User: The target is a DUF5675 family protein from Maridesulfovibrio.

Target sequence: MKKLPPLDAFILRQPSTDQGTLGVLTIPEVNFKCFTIELPWLDNANGISCVPIGIYKLILRWSDHWKSYVYQFVRVPGRTAVQAHWGNVAGDKSKNFKSHSKGCVLLGSMVCQIWGQLAVGNSKNTFRKFLAATYGRDLLLEIREA

Starting antibody Fv, numbered sequentially along each chain: VH: QVQLQESGPGLVKPSETLSLTCTVSGFSEFDIEDHWVRQAPGKGLEWLGVIDKNGKTNYNTPFTSRLTISVDTSKNQFSLKLSSVTAADTAVYYCARVYFSAILHWGQGTLVTVSS VL: EIVLTQSPDFQSVTPKEKVTITCRASQSVGQYFHWYQQKPDQSPKLLIKHIEYLESGIPSRFSGSGSGTDFTLTINSLEAEDAATYYCQQSQSKPWTFGQGTKLEIK

In silico complex, binder last:
Amino acid sequence: MKKLPPLDAFILRQPSTDQGTLGVLTIPEVNFKCFTIELPWLDNANGISCVPIGIYKLILRWSDHWKSYVYQFVRVPGRTAVQAHWGNVAGDKSKNFKSHSKGCVLLGSMVCQIWGQLAVGNSKNTFRKFLAATYGRDLLLEIREA
Amino acid sequence: QVQLQESGPGLVKPSETLSLTCTVSGFSEFDIEDHWVRQAPGKGLEWLGVIDKNGKTNYNTPFTSRLTISVDTSKNQFSLKLSSVTAADTAVYYCARVYFSAILHWGQGTLVTVSS
Amino acid sequence: EIVLTQSPDFQSVTPKEKVTITCRASQSVGQYFHWYQQKPDQSPKLLIKHIEYLESGIPSRFSGSGSGTDFTLTINSLEAEDAATYYCQQSQSKPWTFGQGTKLEIK
């Protein structure tokens, strides 16, 4: 399992809004594709902002908080505990939007609205399919603007 | 799988325009930029410029007045024109595509000689 | 423009030996740093992307390391087919630039 090379993965982001930053995650080798939502870009502020554009290694880790395996970002400048997991909304709380993220990437199979707010839907099932597709392999993830 | 092949005249007279075409087979939505790189005989690699999927170009500074990169999506081709050539433009010209922000796909290369 | 400076320019090496090639960038390139191999009369070939990640099909004797401005390509046990010119390259900012190259020959 851990002898396989990392999977190459991409997130192509749309411009940030106060309701979140939509994107598309693709892992070509395993034909996986889904929508993502992250917090707005707010200068990499911990707990408030999505991470900077760039290249990241993600590794599979058990999370006691989620009672699940999730992907953990390795070496995000100025940040800790950034993960990819399930959740629907990633809005700017200072502007009275809801968020399931403190900087994490949330996966879903559709773009929708929840509580009148921009969201990704079917997130838990999408995350389960994501874990099945990656099969425990490390990810080398490029996050960039579309 | 993406494959690239350069074509065009191998000999160009000084002061004329060097014109090359790169024919691309295969497609990936992650090959978003088409590049040209050249290599003078016995020398290193020199990045010339790029065109993205929206037609936006970026040229290396010495070439901004002489270089045009264009795309013909109907033929799955992109092109290079370099005007006012001199002997210093003699080189092997490579077309290239980026994958994962690295140049993965290189054409075979074509030598263009600038000579009277 | 980010200038990449390789060292050495040339090295003559015995098979089975360890080879180290360095590349220094004039400013930080983050993770957007790559190594290419070019054999005579061939196109360049991507060896290592993003500092340390081997491209598919590249032998495990090749490795990359470094950060910021200082980078190293290592060939842990040189084989005869590794005789080639090696280039570093950055894709952090346009214009993209290459190092001047390091030519390896077999003794």

All structures and binding effects here are computed predictions, not measurements.

In CDR-H3, VH F100 rests against target D8, F10, L140, L141 and E142. What does F100->M do to affinity?

Expert: It raises predicted affinity greatly, and this design becomes the parent sequence. Methionine keeps those contacts and adds target I55, while VH Y99 gains a hydrogen bond to target D8 and VL Y32 gains one to the I55 backbone. A flexible nonpolar chain probably fits these strands better than a rigid ring.

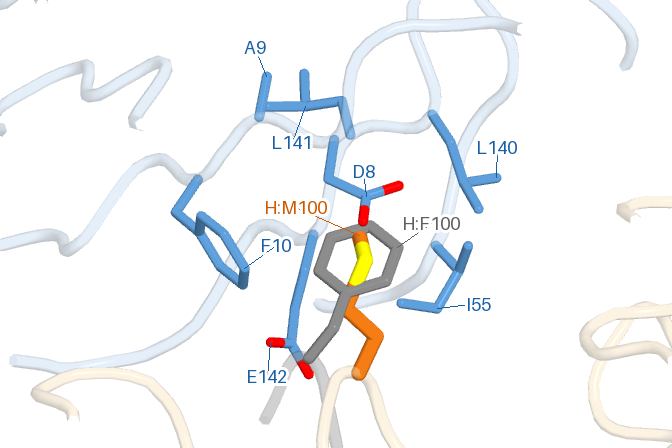
VH F100->M near target D8, F10, I55 and L140, with the old side chain gray, the new one orange and target residues blue. Each close-up shows one of several predicted models, with close polar atoms joined by dashes; the text counts only contacts that most of the models share.

User: VH L104, also in CDR-H3, has no stable target contact. Is L104->R an improvement on the parent sequence?

Expert: No, predicted binding is roughly equal, so leucine stays. Arginine only grazes target D8, apparently too little for the opposite charges to matter.

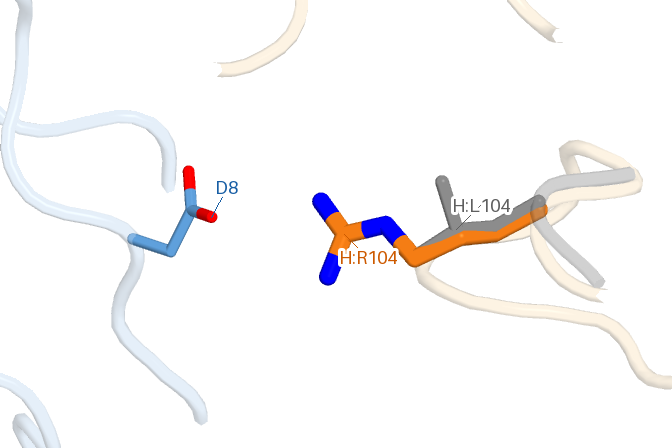
VH L104->R beside target D8.

User: VH M100 contacts the target patch around F10, and VL H50 in CDR-L2 leans on target I55. Do M100->N and H50->V together strengthen or weaken binding?

Expert: They are predicted to weaken it greatly, and neither is kept. Valine meets target I55 and L140, but asparagine merely brushes E142. The binder shifts, and VH Y99 loses its hold on target D8. A short polar residue on a largely nonpolar patch is a likely cause, though the swaps are not separated.

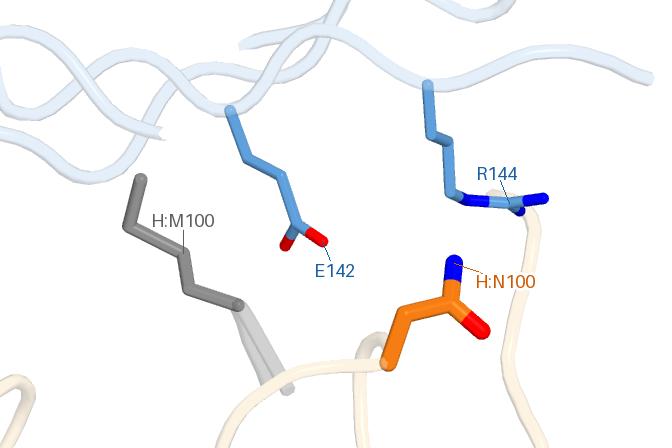
VH M100->N near target E142 and R144, with the old binder laid onto the new pose.

User: Framework residue VL K49 forms a salt bridge with target D8. Is K49->Y expected to enhance or reduce affinity?

Expert: It is expected to reduce it, so lysine stays. Tyrosine hydrogen-bonds to target D8 and lies against L140, but these neutral contacts seem a poor substitute for the charge pair.

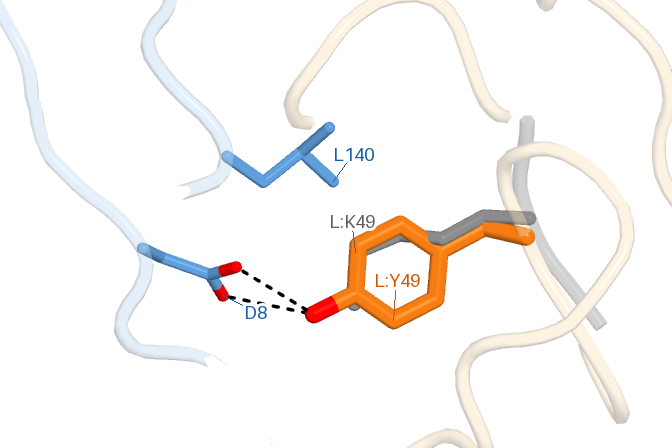
VL K49->Y beside target D8 and L140.

User: VH I32 in CDR-H1 rests on target R144, and VH K53 in CDR-H2 grazes target A146. With I32->D and K53->Y, would binding get stronger?

Expert: No, modelled binding weakens, and the parent sequence stands. Aspartate forms a salt bridge with target R144 and tyrosine skims E145 and A146, while VL Y32 loses its hydrogen bond to target I55. The new bridge may not repay the cost of stripping water from its charges, but either swap could be responsible.

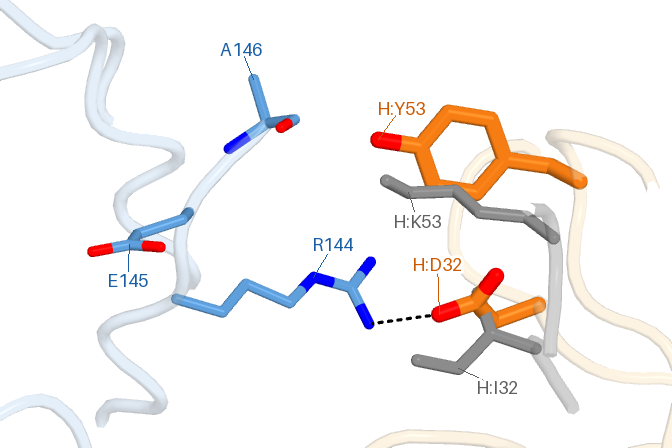
VH I32->D and K53->Y near target R144, E145 and A146.

User: VH M100 reaches from target F10 to I55, while VL Q31 in CDR-L1 lightly touches target I55 and R75. Do M100->A and Q31->D make a better or worse binder?

Expert: A far worse one, by prediction, so both are dropped. The binder cannot be placed reliably, leaving its new contacts unknown. Alanine is plausibly too small to fill methionine's space, although the aspartate may contribute.

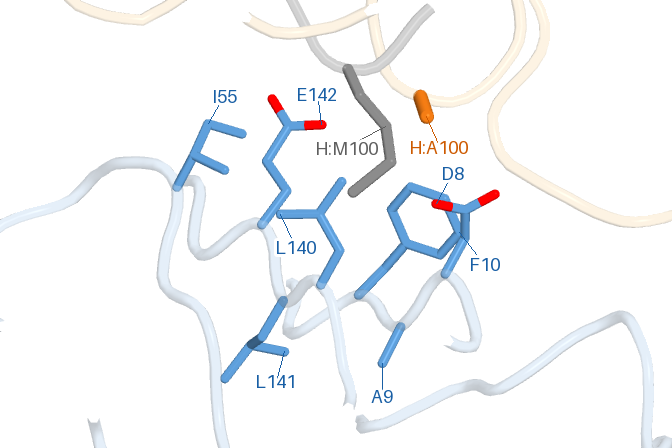
VH M100->A with target D8, F10, I55, L140 and E142.

User: VH I32 contacts target R144, and VL Y32 in CDR-L1 lies against target I55 and hydrogen-bonds to its backbone. What do VH I32->Q and VL Y32->N do to affinity?

Expert: They leave predicted affinity about the same, and the parent sequence is unchanged. Glutamine makes no lasting contact, asparagine only brushes target I55, and the VL K49 salt bridge is lost. New contacts may compensate, including those from VL Q31 to target K57 and R75.

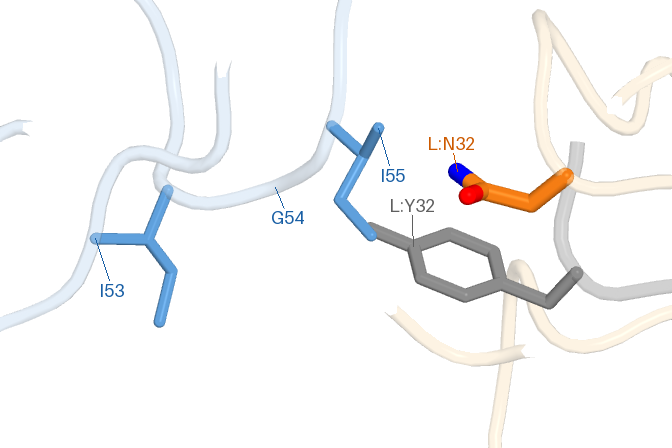
VL Y32->N beside target I53, G54 and I55.

User: VH F30 in CDR-H1 sits against target F10, T26 and P28, while VL G30 in CDR-L1 has no consistent contact. Is the design with F30->I and G30->R an improvement?

Expert: Yes, a predicted improvement, and it becomes the parent sequence. Isoleucine keeps the ring's partners, and arginine hydrogen-bonds to the backbone of target loop residue I53. Target R144 trades its contact with VH I32 for a salt bridge with VH E33, while VL Y32 gains target G54 but loses its hydrogen bond. Arginine's reach may help, though neither swap can be credited alone.

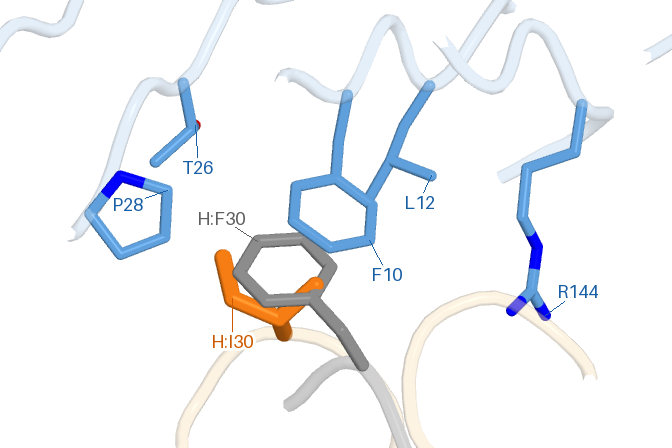
VH F30->I near target F10, T26 and P28.

User: VH V98 in CDR-H3 makes no lasting contact, and VL H50 rests on target I55. Do V98->D and H50->V strengthen or weaken binding?

Expert: They are predicted to strengthen it, and both join the parent sequence. Aspartate just reaches target R144, which gains a hydrogen bond from the VH D31 backbone. Valine contacts target I55 and L140. Charge attraction, nonpolar fit or both may help. Valine's presence here also suggests that M100->N drove the earlier loss.

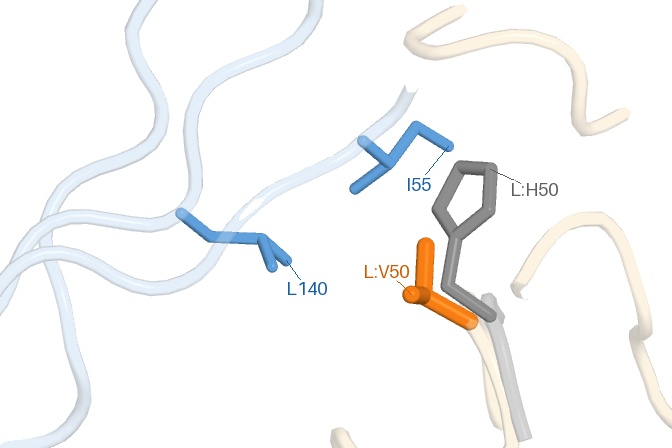
VL H50->V beside target I55 and L140.

User: VH S101 in CDR-H3 hydrogen-bonds to target E142. Is S101->R expected to enhance or reduce affinity?

Expert: It is expected to reduce it, so serine stays. Arginine lies against target I55 instead of pairing with E142, and VL R30 loses its bond to target I53. The long side chain probably cannot fit where the small hydroxyl does.

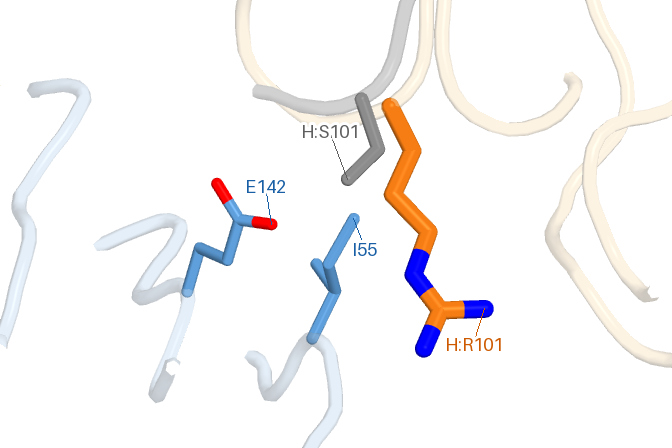
VH S101->R near target I55 and E142.

User: VH M100 touches target D8, F10, I55, L140 and E142, and VL Y53 in CDR-L2 covers target P6 and L140. With M100->D and Y53->S, would binding get stronger?

Expert: No, predicted binding weakens sharply, and neither is kept. No dependable arrangement of the complex emerges. Aspartate would plausibly be repelled by target D8 and E142, and serine would offer much less surface than the ring.

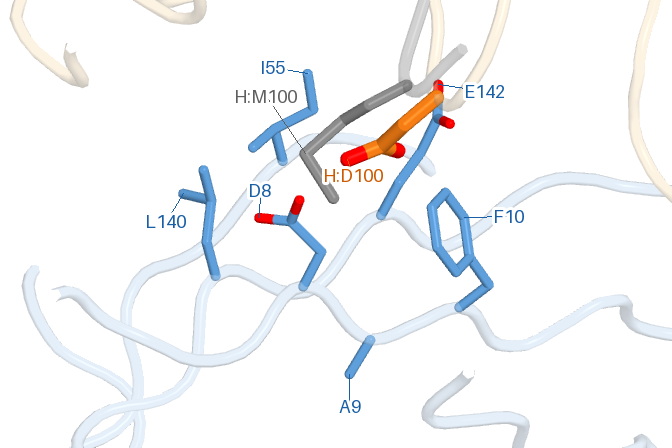
VH M100->D near target D8, F10 and E142, with the variant laid onto the earlier design's pose.

User: VL K49 still pairs with target D8. Does K49->H make a better or worse binder?

Expert: A worse one in the predictions, so lysine remains. Histidine only skims target D8 and L140. Being shorter and mostly uncharged, it probably cannot replace the salt bridge, which agrees with the tyrosine result.

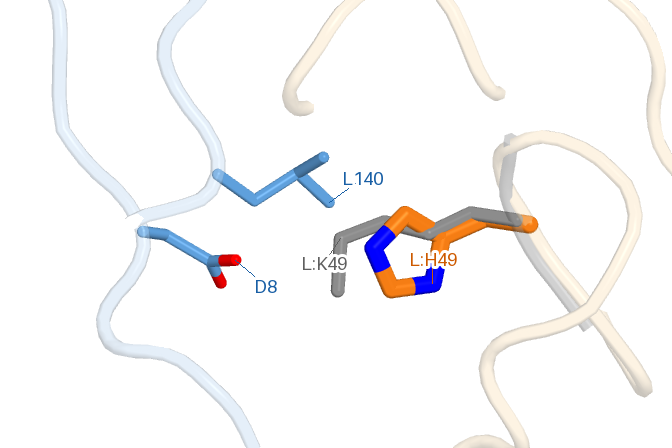
VL K49->H beside target D8 and L140.

User: VH I30 contacts target F10 and T26, and VL Y32 contacts target G54 and I55. What do I30->L and Y32->E do to affinity?

Expert: They reduce predicted affinity, so the parent sequence stands. Leucine trades target T26 for P28, and glutamate keeps I55 but loses G54. VL R30 moves its hydrogen bond from the backbone of target I53 to that of I55. These mixed changes do not clearly explain the loss.

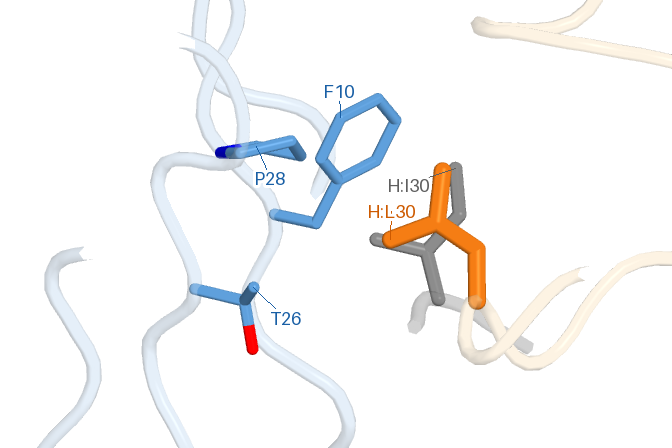
VH I30->L near target F10, T26 and P28.

User: VH S101 bonds to target E142, and VL V50 nestles against target I55 and L140. Is the design with S101->Y and V50->Y an improvement?

Expert: No, it is a large predicted step backward and is dropped. Its placement is too uncertain to read contacts from. Two bulky rings replacing small side chains may crowd the interface.

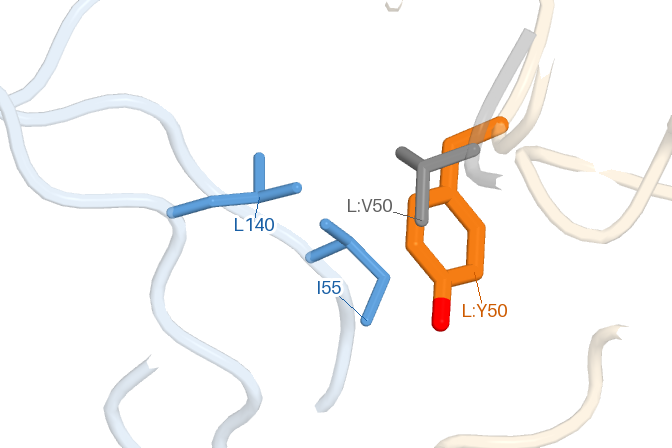
VL V50->Y with target I55 and L140.

User: VH Y99 in CDR-H3 lies against target D8 and F10 and hydrogen-bonds to D8, while VL R30 bonds to the target I53 backbone. Do Y99->T and R30->M strengthen or weaken binding?

Expert: They are predicted to weaken it greatly, and neither is kept. Threonine only brushes target F10, E142 and R144, methionine finds no stable partner, and VL E55 comes near the like-charged target D8. Losing both hydrogen bonds and the ring probably matters, in unknown proportions.

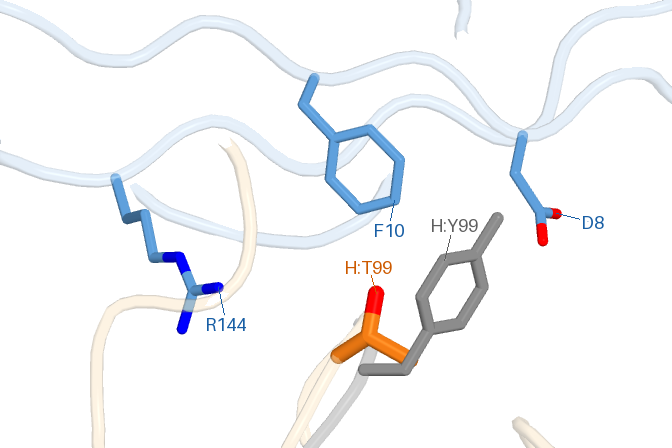
VH Y99->T near target D8, F10 and R144.

User: Which design comes out best, and what does this target want from a binder?

Expert: The best carries VH F30->I, V98->D and F100->M with VL G30->R and H50->V. It is predicted to bind far better than the start, with a confidently modelled interface.

Its sequence: VH: QVQLQESGPGLVKPSETLSLTCTVSGFSEIDIEDHWVRQAPGKGLEWLGVIDKNGKTNYNTPFTSRLTISVDTSKNQFSLKLSSVTAADTAVYYCARDYMSAILHWGQGTLVTVSS VL: EIVLTQSPDFQSVTPKEKVTITCRASQSVRQYFHWYQQKPDQSPKLLIKVIEYLESGIPSRFSGSGSGTDFTLTINSLEAEDAATYYCQQSQSKPWTFGQGTKLEIK

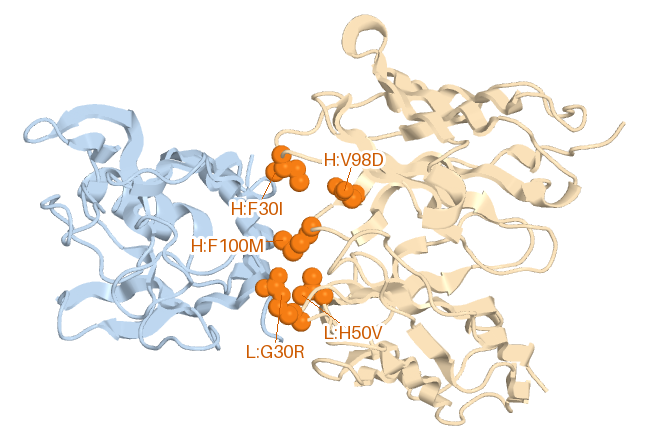
The final complex, with the target pale blue, the binder pale orange and side chains that differ from the start as orange spheres.

The predictions favor nonpolar cover for target F10, I55 and L140, with polar partners nearby. The clearest preferences are flexible methionine at VH 100, small hydrogen-bonding serine at VH 101 for target E142, and positive lysine at VL 49 for target D8.

Paired swaps give less direct support for aromatic VH Y99 and VL Y53, branched nonpolar VH I30 and VL V50, a long hydrogen-bond donor at VL 30 reaching the target I53 backbone, and acidic VH D98 near target R144. The predictions disfavor tiny or short polar residues at VH 100, bulk at VH 101, and neutral rings at VL 49.